# An antibody Fv against the ribonuclease VapC

We start with an antibody Fv whose loops rest on a largely helical face of the ribonuclease VapC from Cytophagales. Every structure here is a model, and each verdict rests on a computed assessment of the interface, with no affinity measured.

Target: MIVDSNVIIYAIQPNRDALLQYLLDRIDAIHVSAITKLEVVGFHRLNDVEKDQFETFFDLIKVVDISAAVISTAIRLRQQRRRSLGDSIIAATALLYNLPVLTHNVADFSTVDGLQIISLAEVMNA

Starting design: VH: EVQLLESGGGLVQPGGSLRLSCAASGFTFSDHSMSWVRQAPGKGLEWVSSIDDEDGATYYADSVKGRFTISRDNSKNTLYLQMNSLRAEDTAVYYCARLDRSASPSKESEPVWGQGTTVTVSS VL: QAVLTQPASLSASPGASASLTCTLRSGFNVGLKGIYWYQQKPGSPPQYLLRYLTDEAKQQGSGVPSRFSGSKDASANAGILLISGLQSEDEADYYCMIYHRKAWVFGGGTKLTVL

This is the structural model for those sequences.
Amino acid sequence: MIVDSNVIIYAIQPNRDALLQYLLDRIDAIHVSAITKLEVVGFHRLNDVEKDQFETFFDLIKVVDISAAVISTAIRLRQQRRRSLGDSIIAATALLYNLPVLTHNVADFSTVDGLQIISLAEVMNA
Amino acid sequence: EVQLLESGGGLVQPGGSLRLSCAASGFTFSDHSMSWVRQAPGKGLEWVSSIDDEDGATYYADSVKGRFTISRDNSKNTLYLQMNSLRAEDTAVYYCARLDRSASPSKESEPVWGQGTTVTVSS
Amino acid sequence: QAVLTQPASLSASPGASASLTCTLRSGFNVGLKGIYWYQQKPGSPPQYLLRYLTDEAKQQGSGVPSRFSGSKDASANAGILLISGLQSEDEADYYCMIYHRKAWVFGGGTKLTVL
């Protein structure tokens, strides 16, 4: 599955042990876009503890490069409707790899044709 | 069979130098990060230095920075540790170790240790 | 402020179980760290036992009996090595290890005595 930035940010927060455990139990199946690593680890307000925790997490999972094919697909998605650069790249990556997106913000991805979406709220409440 | 064999230990005076070698066999040496780990008499294990496989980046414990240099020769399947400005506290058994990480913890290569070579820094 | 803390010694009877702890310093999250375990007998190099991230992401060392297993205690911020069915040959020093900021970090070791 492709995991978006907010899911990772939430998992590292205090008192989110259930979410972190959910991801770690599936660690070999987790992929992220390189844009997600940039968004999370590149945040200028990270303290040393947070930075270490995020860097450790990204070292455990597959970080997928942003290929020319990903960019071409992301261009098409952005031309269809207003969509952020990050969401377009994540959705394009998921489509090309035929993987679902795990997200808390289902609405950000629900308009992408052919995209499989896993709602974080639903899997944590199942 | 994966094997690591250290050599080059011995008795040396404070301020002296030694070069340790580690001969590797049974695996593709150039694909793995390599480390030196030491153990002083009656003490625990202490990481000394590592060298990455991909970019050749080197890392050192604070206690040895500026005095020790890790290097590798992939054509000879050999890891080196150049130790300069030796001190009494550098006295230890020095182990060569294959300690590397993959993108997936379940697919990580198994750690491998050598037999160790003894360095004694004494007057 | 050691990064990894292990009790210096532990004793247990043959046939019993021993639970060896490796506690991470405050500010670390044991849930994110793969915990490596080594056995060392006098005069010998360390021998890899296992590493544990989760039940789904772990590795048993080659030739290491299944009576050696890893786990974690999140409330104590600790990795755990469980040795069941203790044998006299299990008497040794045991070290935990983690990867942190491009460095390998060892615990101080626990001497296990089997009486």

We number each chain sequentially. Light-chain Leu32 nestles among target Ile12, Leu20, Gln53 and Phe57, while light-chain Leu53, Thr54 and Glu56 cover target Leu60, Leu24 and Asp25. Light-chain Lys33 and His100 engage target Asp52. The heavy chain's third loop adds hydrogen bonds to target Asp28 and Ile61.

## 1. Light-chain Ala57Leu

This replacement is expected to hurt. Alanine only grazes target Ile27, and leucine leaves us without a reliable model of the complex. Crowding is possible, but we cannot see it.

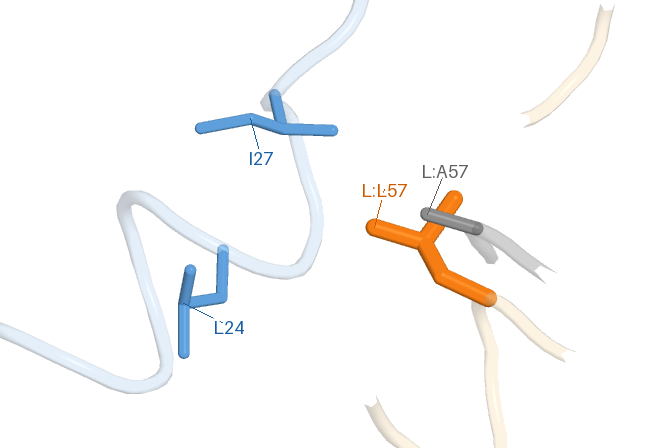
Light-chain Ala57Leu near target Leu24 and Ile27, with the old side chain gray, the new one orange and target residues blue. Throughout, dashed lines are the polar contacts of just the one model drawn; the text goes by what most predictions agree on, which may be fewer bonds.

## 2. Heavy-chain Arg101Trp

We expect tryptophan to hurt as well. Arginine lightly touches target Asp59, and the variant cannot be placed with confidence. Perhaps a bulky, neutral ring system suits this acidic neighbour poorly.

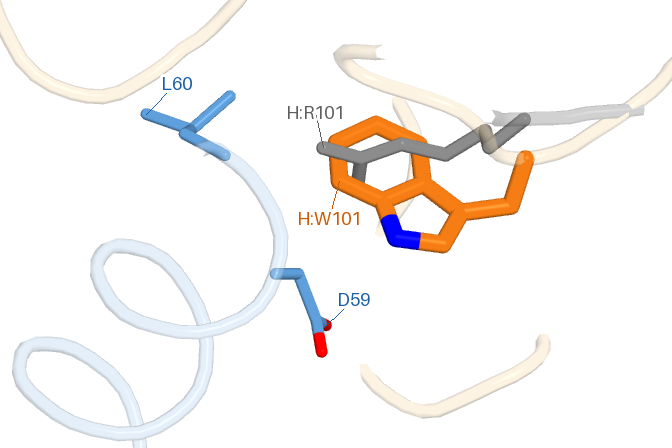
Heavy-chain Arg101Trp, laid onto the earlier pose, near target Asp59 and Leu60.

## 3. Heavy-chain Arg101Val and Ala103Gly, light-chain Asn29Phe and Leu53His

Together these are expected to hurt, so the start remains the current lead. Beforehand, heavy-chain Ala103 shares a backbone hydrogen bond with target Ile61, and light-chain Leu53 rests on target Leu60. Afterwards, no dependable pose emerges, and we cannot single out a cause.

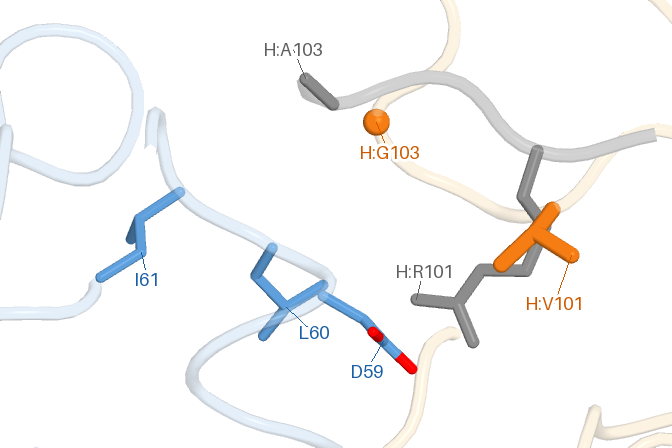
Heavy-chain Ala103Gly and Arg101Val, laid onto the earlier pose, near target Asp59, Leu60 and Ile61.

## 4. Heavy-chain Arg101His and Ser102Arg, light-chain Lys33His and Tyr99His

This set is expected to help greatly, and it becomes the current lead. Heavy-chain His101 lies against target Asp59 and hydrogen-bonds to its backbone, as a compact polar ring can. Light-chain His33 stays against target Thr56 but gives up lysine's hydrogen bond there and its salt bridge to target Asp52. The other two new side chains make little contact. Heavy-chain His101 is a tempting explanation, but nothing isolates it.

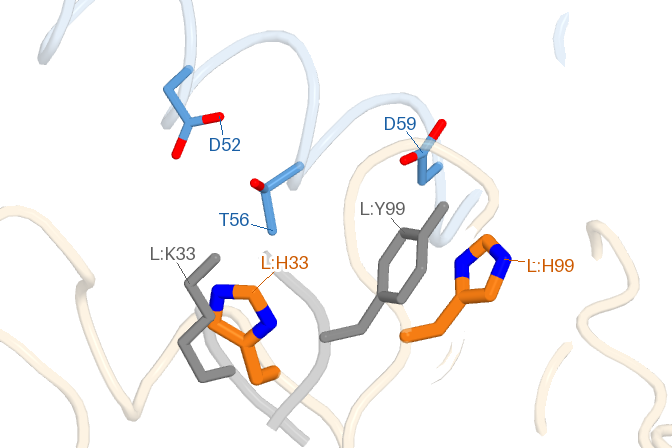
Light-chain Lys33His and Tyr99His with target Asp52, Thr56 and Asp59.

## 5. Light-chain Glu56Asn

Here we expect little difference, and the current lead stands. Both side chains lean on target Asp25, so removing a negative charge beside that acid brings no evident benefit.

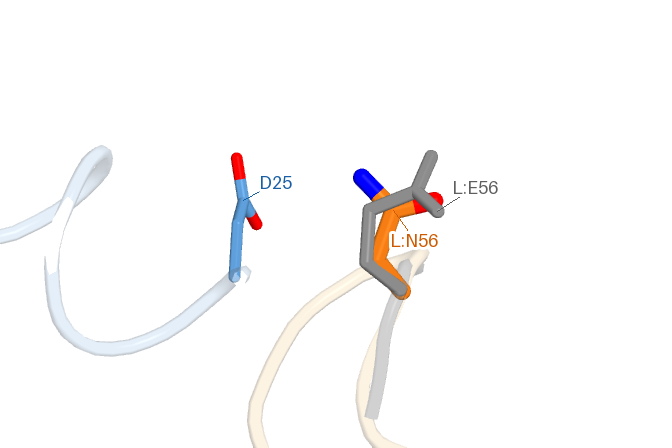
Light-chain Glu56Asn beside target Asp25.

## 6. Light-chain Gly31Asn

Asparagine is expected to help, and we carry it forward. Glycine skims target Leu24, and asparagine also brushes target Leu20. Elsewhere, light-chain Gly27 gains a backbone hydrogen bond to target Gln53, and heavy-chain Ala103 settles against target Ile61. Replacing a flexible glycine may steady the loop.

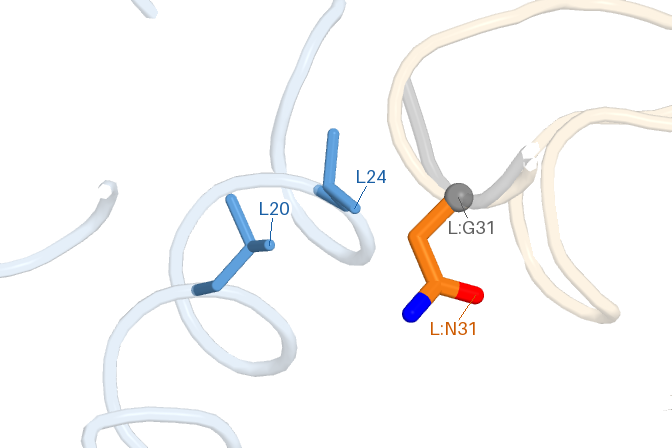
Light-chain Gly31Asn near target Leu20 and Leu24.

## 7. Light-chain His33Tyr

The larger ring is expected to hurt, so histidine stays. Both residues sit against target Thr56, and the contacts do not explain the difference.

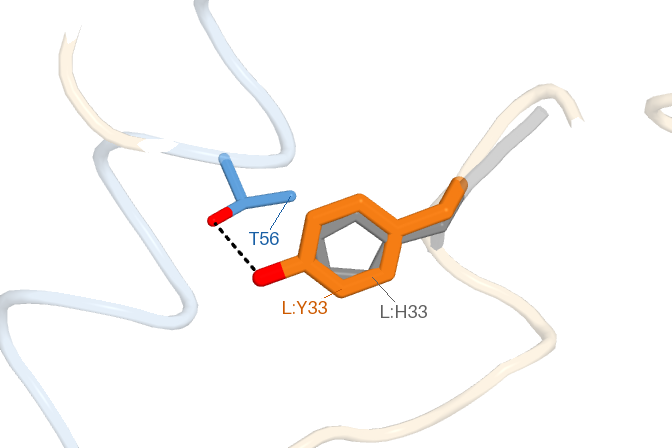
Light-chain His33Tyr beside target Thr56.

## 8. Heavy-chain Ala103Phe

We expect this one to help, and it joins the current lead. Alanine rests on target Ile61, whereas phenylalanine only grazes target Ile27, Asp28 and Leu60. But look at its neighbours: heavy-chain Arg102 now meets target Leu60 and Ile61, and heavy-chain Pro105 shifts from target Ile27 to Asp28. The benefit may come from reseating the loop, despite lost hydrogen bonds to target Asp28 and Gln53.

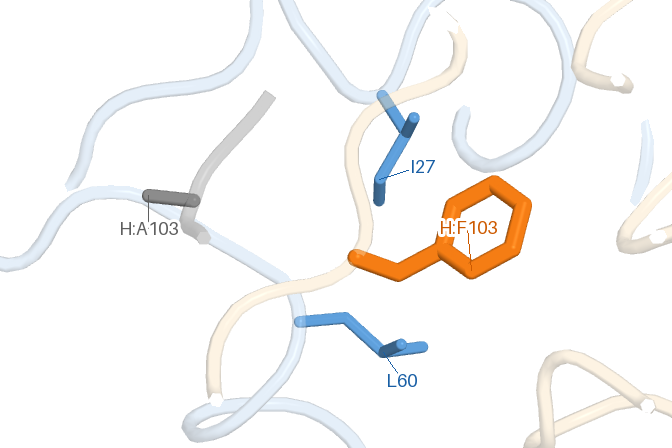
Heavy-chain Ala103Phe near target Ile27 and Leu60, with the old binder laid onto the new pose.

## 9. Heavy-chain Glu54Arg, light-chain Asn31Glu, Leu53His and Thr54Ala

The combination is expected to hurt and is set aside. Light-chain Glu31 gains a hydrogen bond to target Gln21. However, light-chain His53 loses leucine's packing against target Leu24 and Ile27, and light-chain Ala54 loses threonine's hydrogen bond to target Asp25. Heavy-chain Arg54 finds no steady partner. Any of these could contribute.

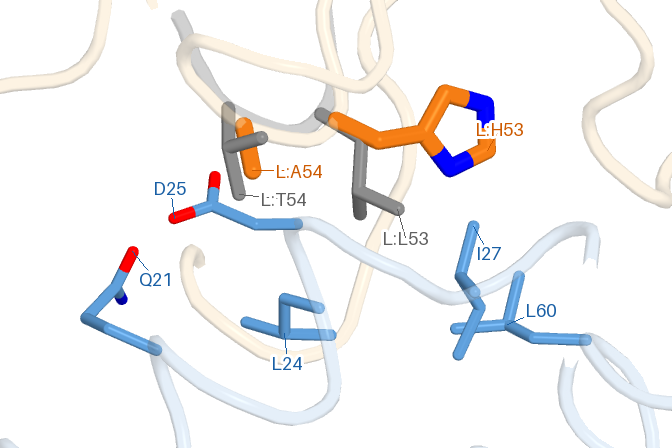
Light-chain Thr54Ala and Leu53His with target Gln21, Leu24, Asp25, Ile27 and Leu60.

## 10. Light-chain Glu56Ile

Isoleucine is expected to leave things much as they are, so glutamate stays. Acidic, polar and now hydrophobic side chains all lie against target Asp25, which suggests a tolerant position.

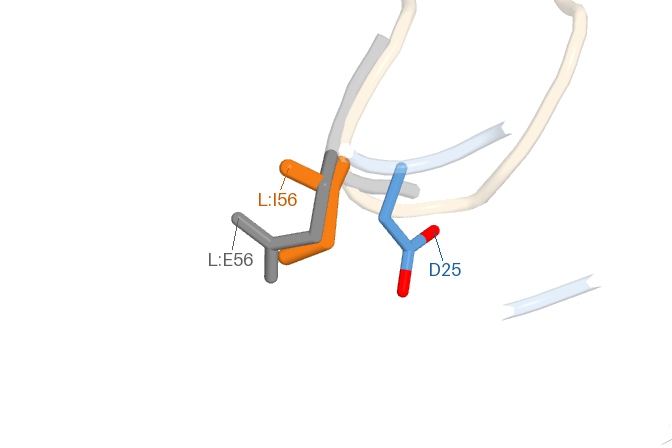
Light-chain Glu56Ile beside target Asp25.

## 11. Heavy-chain Pro105Lys and Ser106Asn, light-chain Leu53Phe and Ala57Lys

We expect these replacements to hurt, and keep none. Light-chain Phe53 extends leucine's contacts to target Leu60, and light-chain Lys57 forms a salt bridge with target Asp28. Yet both new heavy-chain residues lose touch with the target, and heavy-chain Ser104 loses its hydrogen bond to that same aspartate. The gains may not repay the heavy chain's losses.

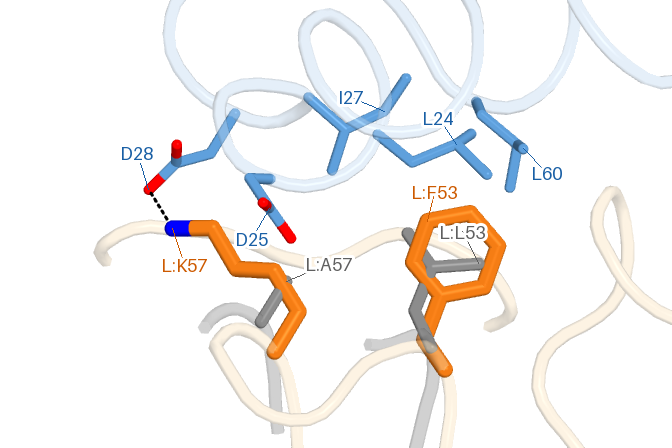
Light-chain Leu53Phe and Ala57Lys with target Leu24, Asp25, Ile27, Asp28 and Leu60.

## 12. Heavy-chain Ser104Lys, light-chain Leu32Trp, His33Tyr and Thr54Met

This group is expected to hurt badly, and the current lead holds. It removes the hydroxyls from residues that hydrogen-bond to target Asp28 and Asp25, and puts tryptophan where leucine fits against target Ile12, Leu20 and Gln53. No trustworthy pose results. The tyrosine is unfavourable alone in trial 7, but we cannot apportion the blame here.

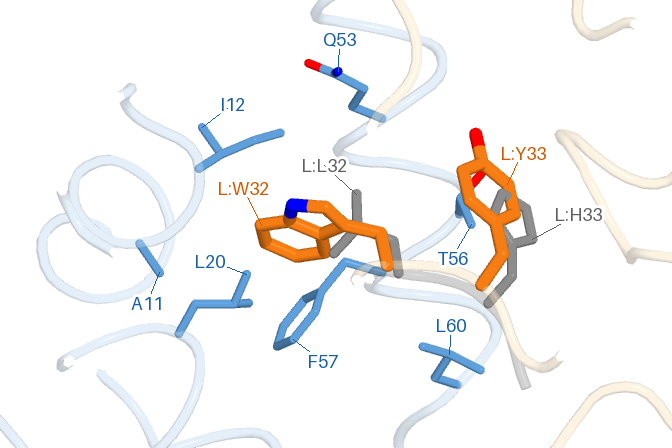
Light-chain Leu32Trp and His33Tyr with target residues including Ile12, Leu20, Gln53 and Thr56.

## 13. Light-chain His99Tyr

Restoring the starting tyrosine is expected to help, and this becomes the current lead. Histidine has no steady contact, while tyrosine's longer side chain reaches target Asp59. Heavy-chain His101 also regains its packing and hydrogen bond there. So trial 4 may have advanced despite its replacement at this position.

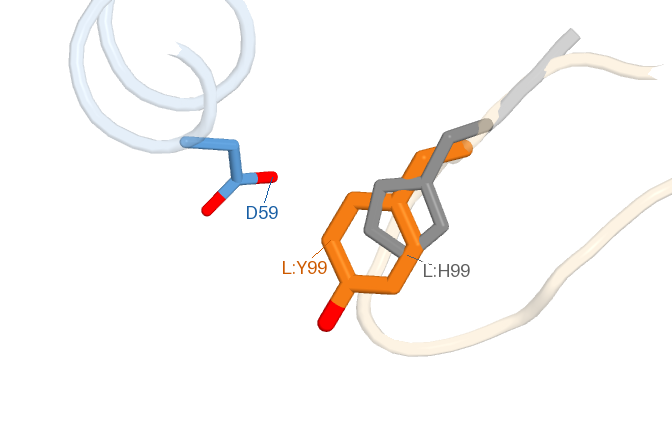
Light-chain His99Tyr beside target Asp59.

## 14. Heavy-chain Pro105Glu

No real change is expected, and proline stays. Proline rests on target Asp28. Glutamate makes a backbone hydrogen bond to it but brings two negative charges close, and those effects may cancel.

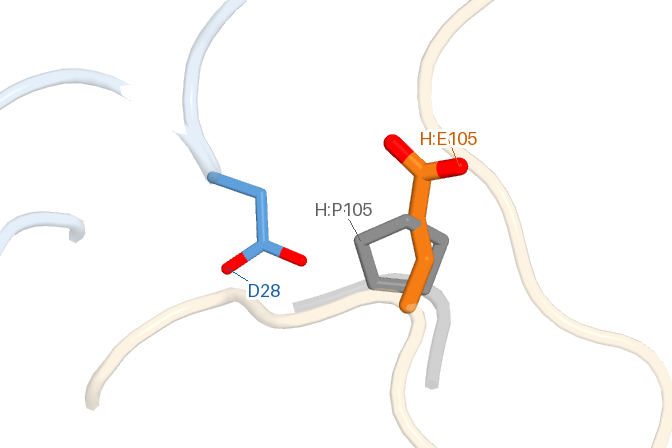
Heavy-chain Pro105Glu beside target Asp28.

## 15. Light-chain Leu53Tyr

We expect tyrosine to hurt severely, so we keep leucine. Packing against target Leu24 and Ile27 gives way to contact with target Leu60. Heavy-chain Glu54 also loses its salt bridge to target Lys62, and heavy-chain Phe103 its backbone hydrogen bond to target Leu60. A larger, polar-tipped ring may fit this hydrophobic patch poorly enough to disturb both chains.

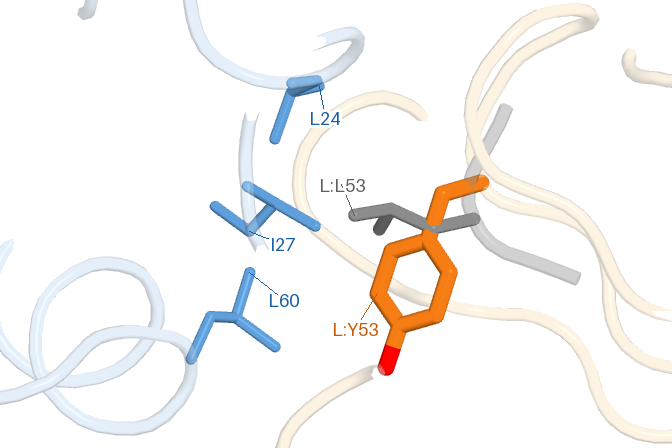
Light-chain Leu53Tyr with target Leu24, Ile27 and Leu60.

## 16. Light-chain Gly34Leu

This replacement is expected to be roughly neutral and is not kept. Leucine presses against target Leu60, which glycine hardly reaches, but the extra contact earns no clear advantage.

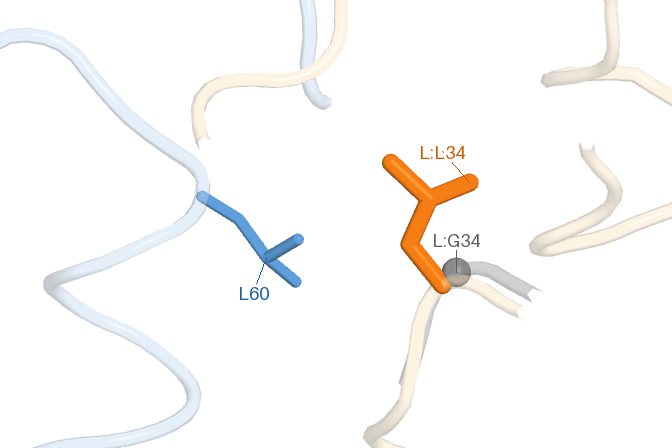
Light-chain Gly34Leu beside target Leu60.

## What this target wants

The best design overall comes from trial 13 and is predicted to be far better than the start. It carries heavy-chain Arg101His, Ser102Arg and Ala103Phe, with light-chain Gly31Asn and Lys33His.

Final design: VH: EVQLLESGGGLVQPGGSLRLSCAASGFTFSDHSMSWVRQAPGKGLEWVSSIDDEDGATYYADSVKGRFTISRDNSKNTLYLQMNSLRAEDTAVYYCARLDHRFSPSKESEPVWGQGTTVTVSS VL: QAVLTQPASLSASPGASASLTCTLRSGFNVNLHGIYWYQQKPGSPPQYLLRYLTDEAKQQGSGVPSRFSGSKDASANAGILLISGLQSEDEADYYCMIYHRKAWVFGGGTKLTVL

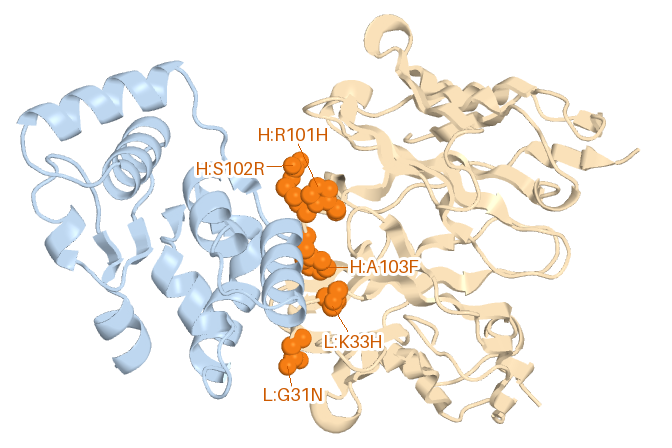
The final complex, with the target pale blue, the binder pale orange and side chains that differ from the start as orange spheres.

The predictions favor leucines on the hydrophobic patches: light-chain Leu53 on target Leu24 and Ile27 and, though never varied alone, light-chain Leu32 on target Ile12 and Leu20. They favor polar rings nearby, with heavy-chain His101 and light-chain Tyr99 at target Asp59 and light-chain His33 at target Thr56. Light-chain Asn31 is preferred to glycine, and heavy-chain Phe103, which finally rests on target Ile27, to alanine.

The modelled interface also gives the target's charges partners. Heavy-chain Ser104 and light-chain Thr54 hydrogen-bond to target Asp28 and Asp25, light-chain Arg101 and Lys102 pair with target Asp52 and Asp59, and heavy-chain Glu54 pairs with target Lys62.

Light-chain position 56 appears forgiving. The predictions argue against tyrosine at light-chain 33 or 53, leucine at light-chain 57 and tryptophan at heavy-chain 101, and against buying a new contact at the cost of established ones.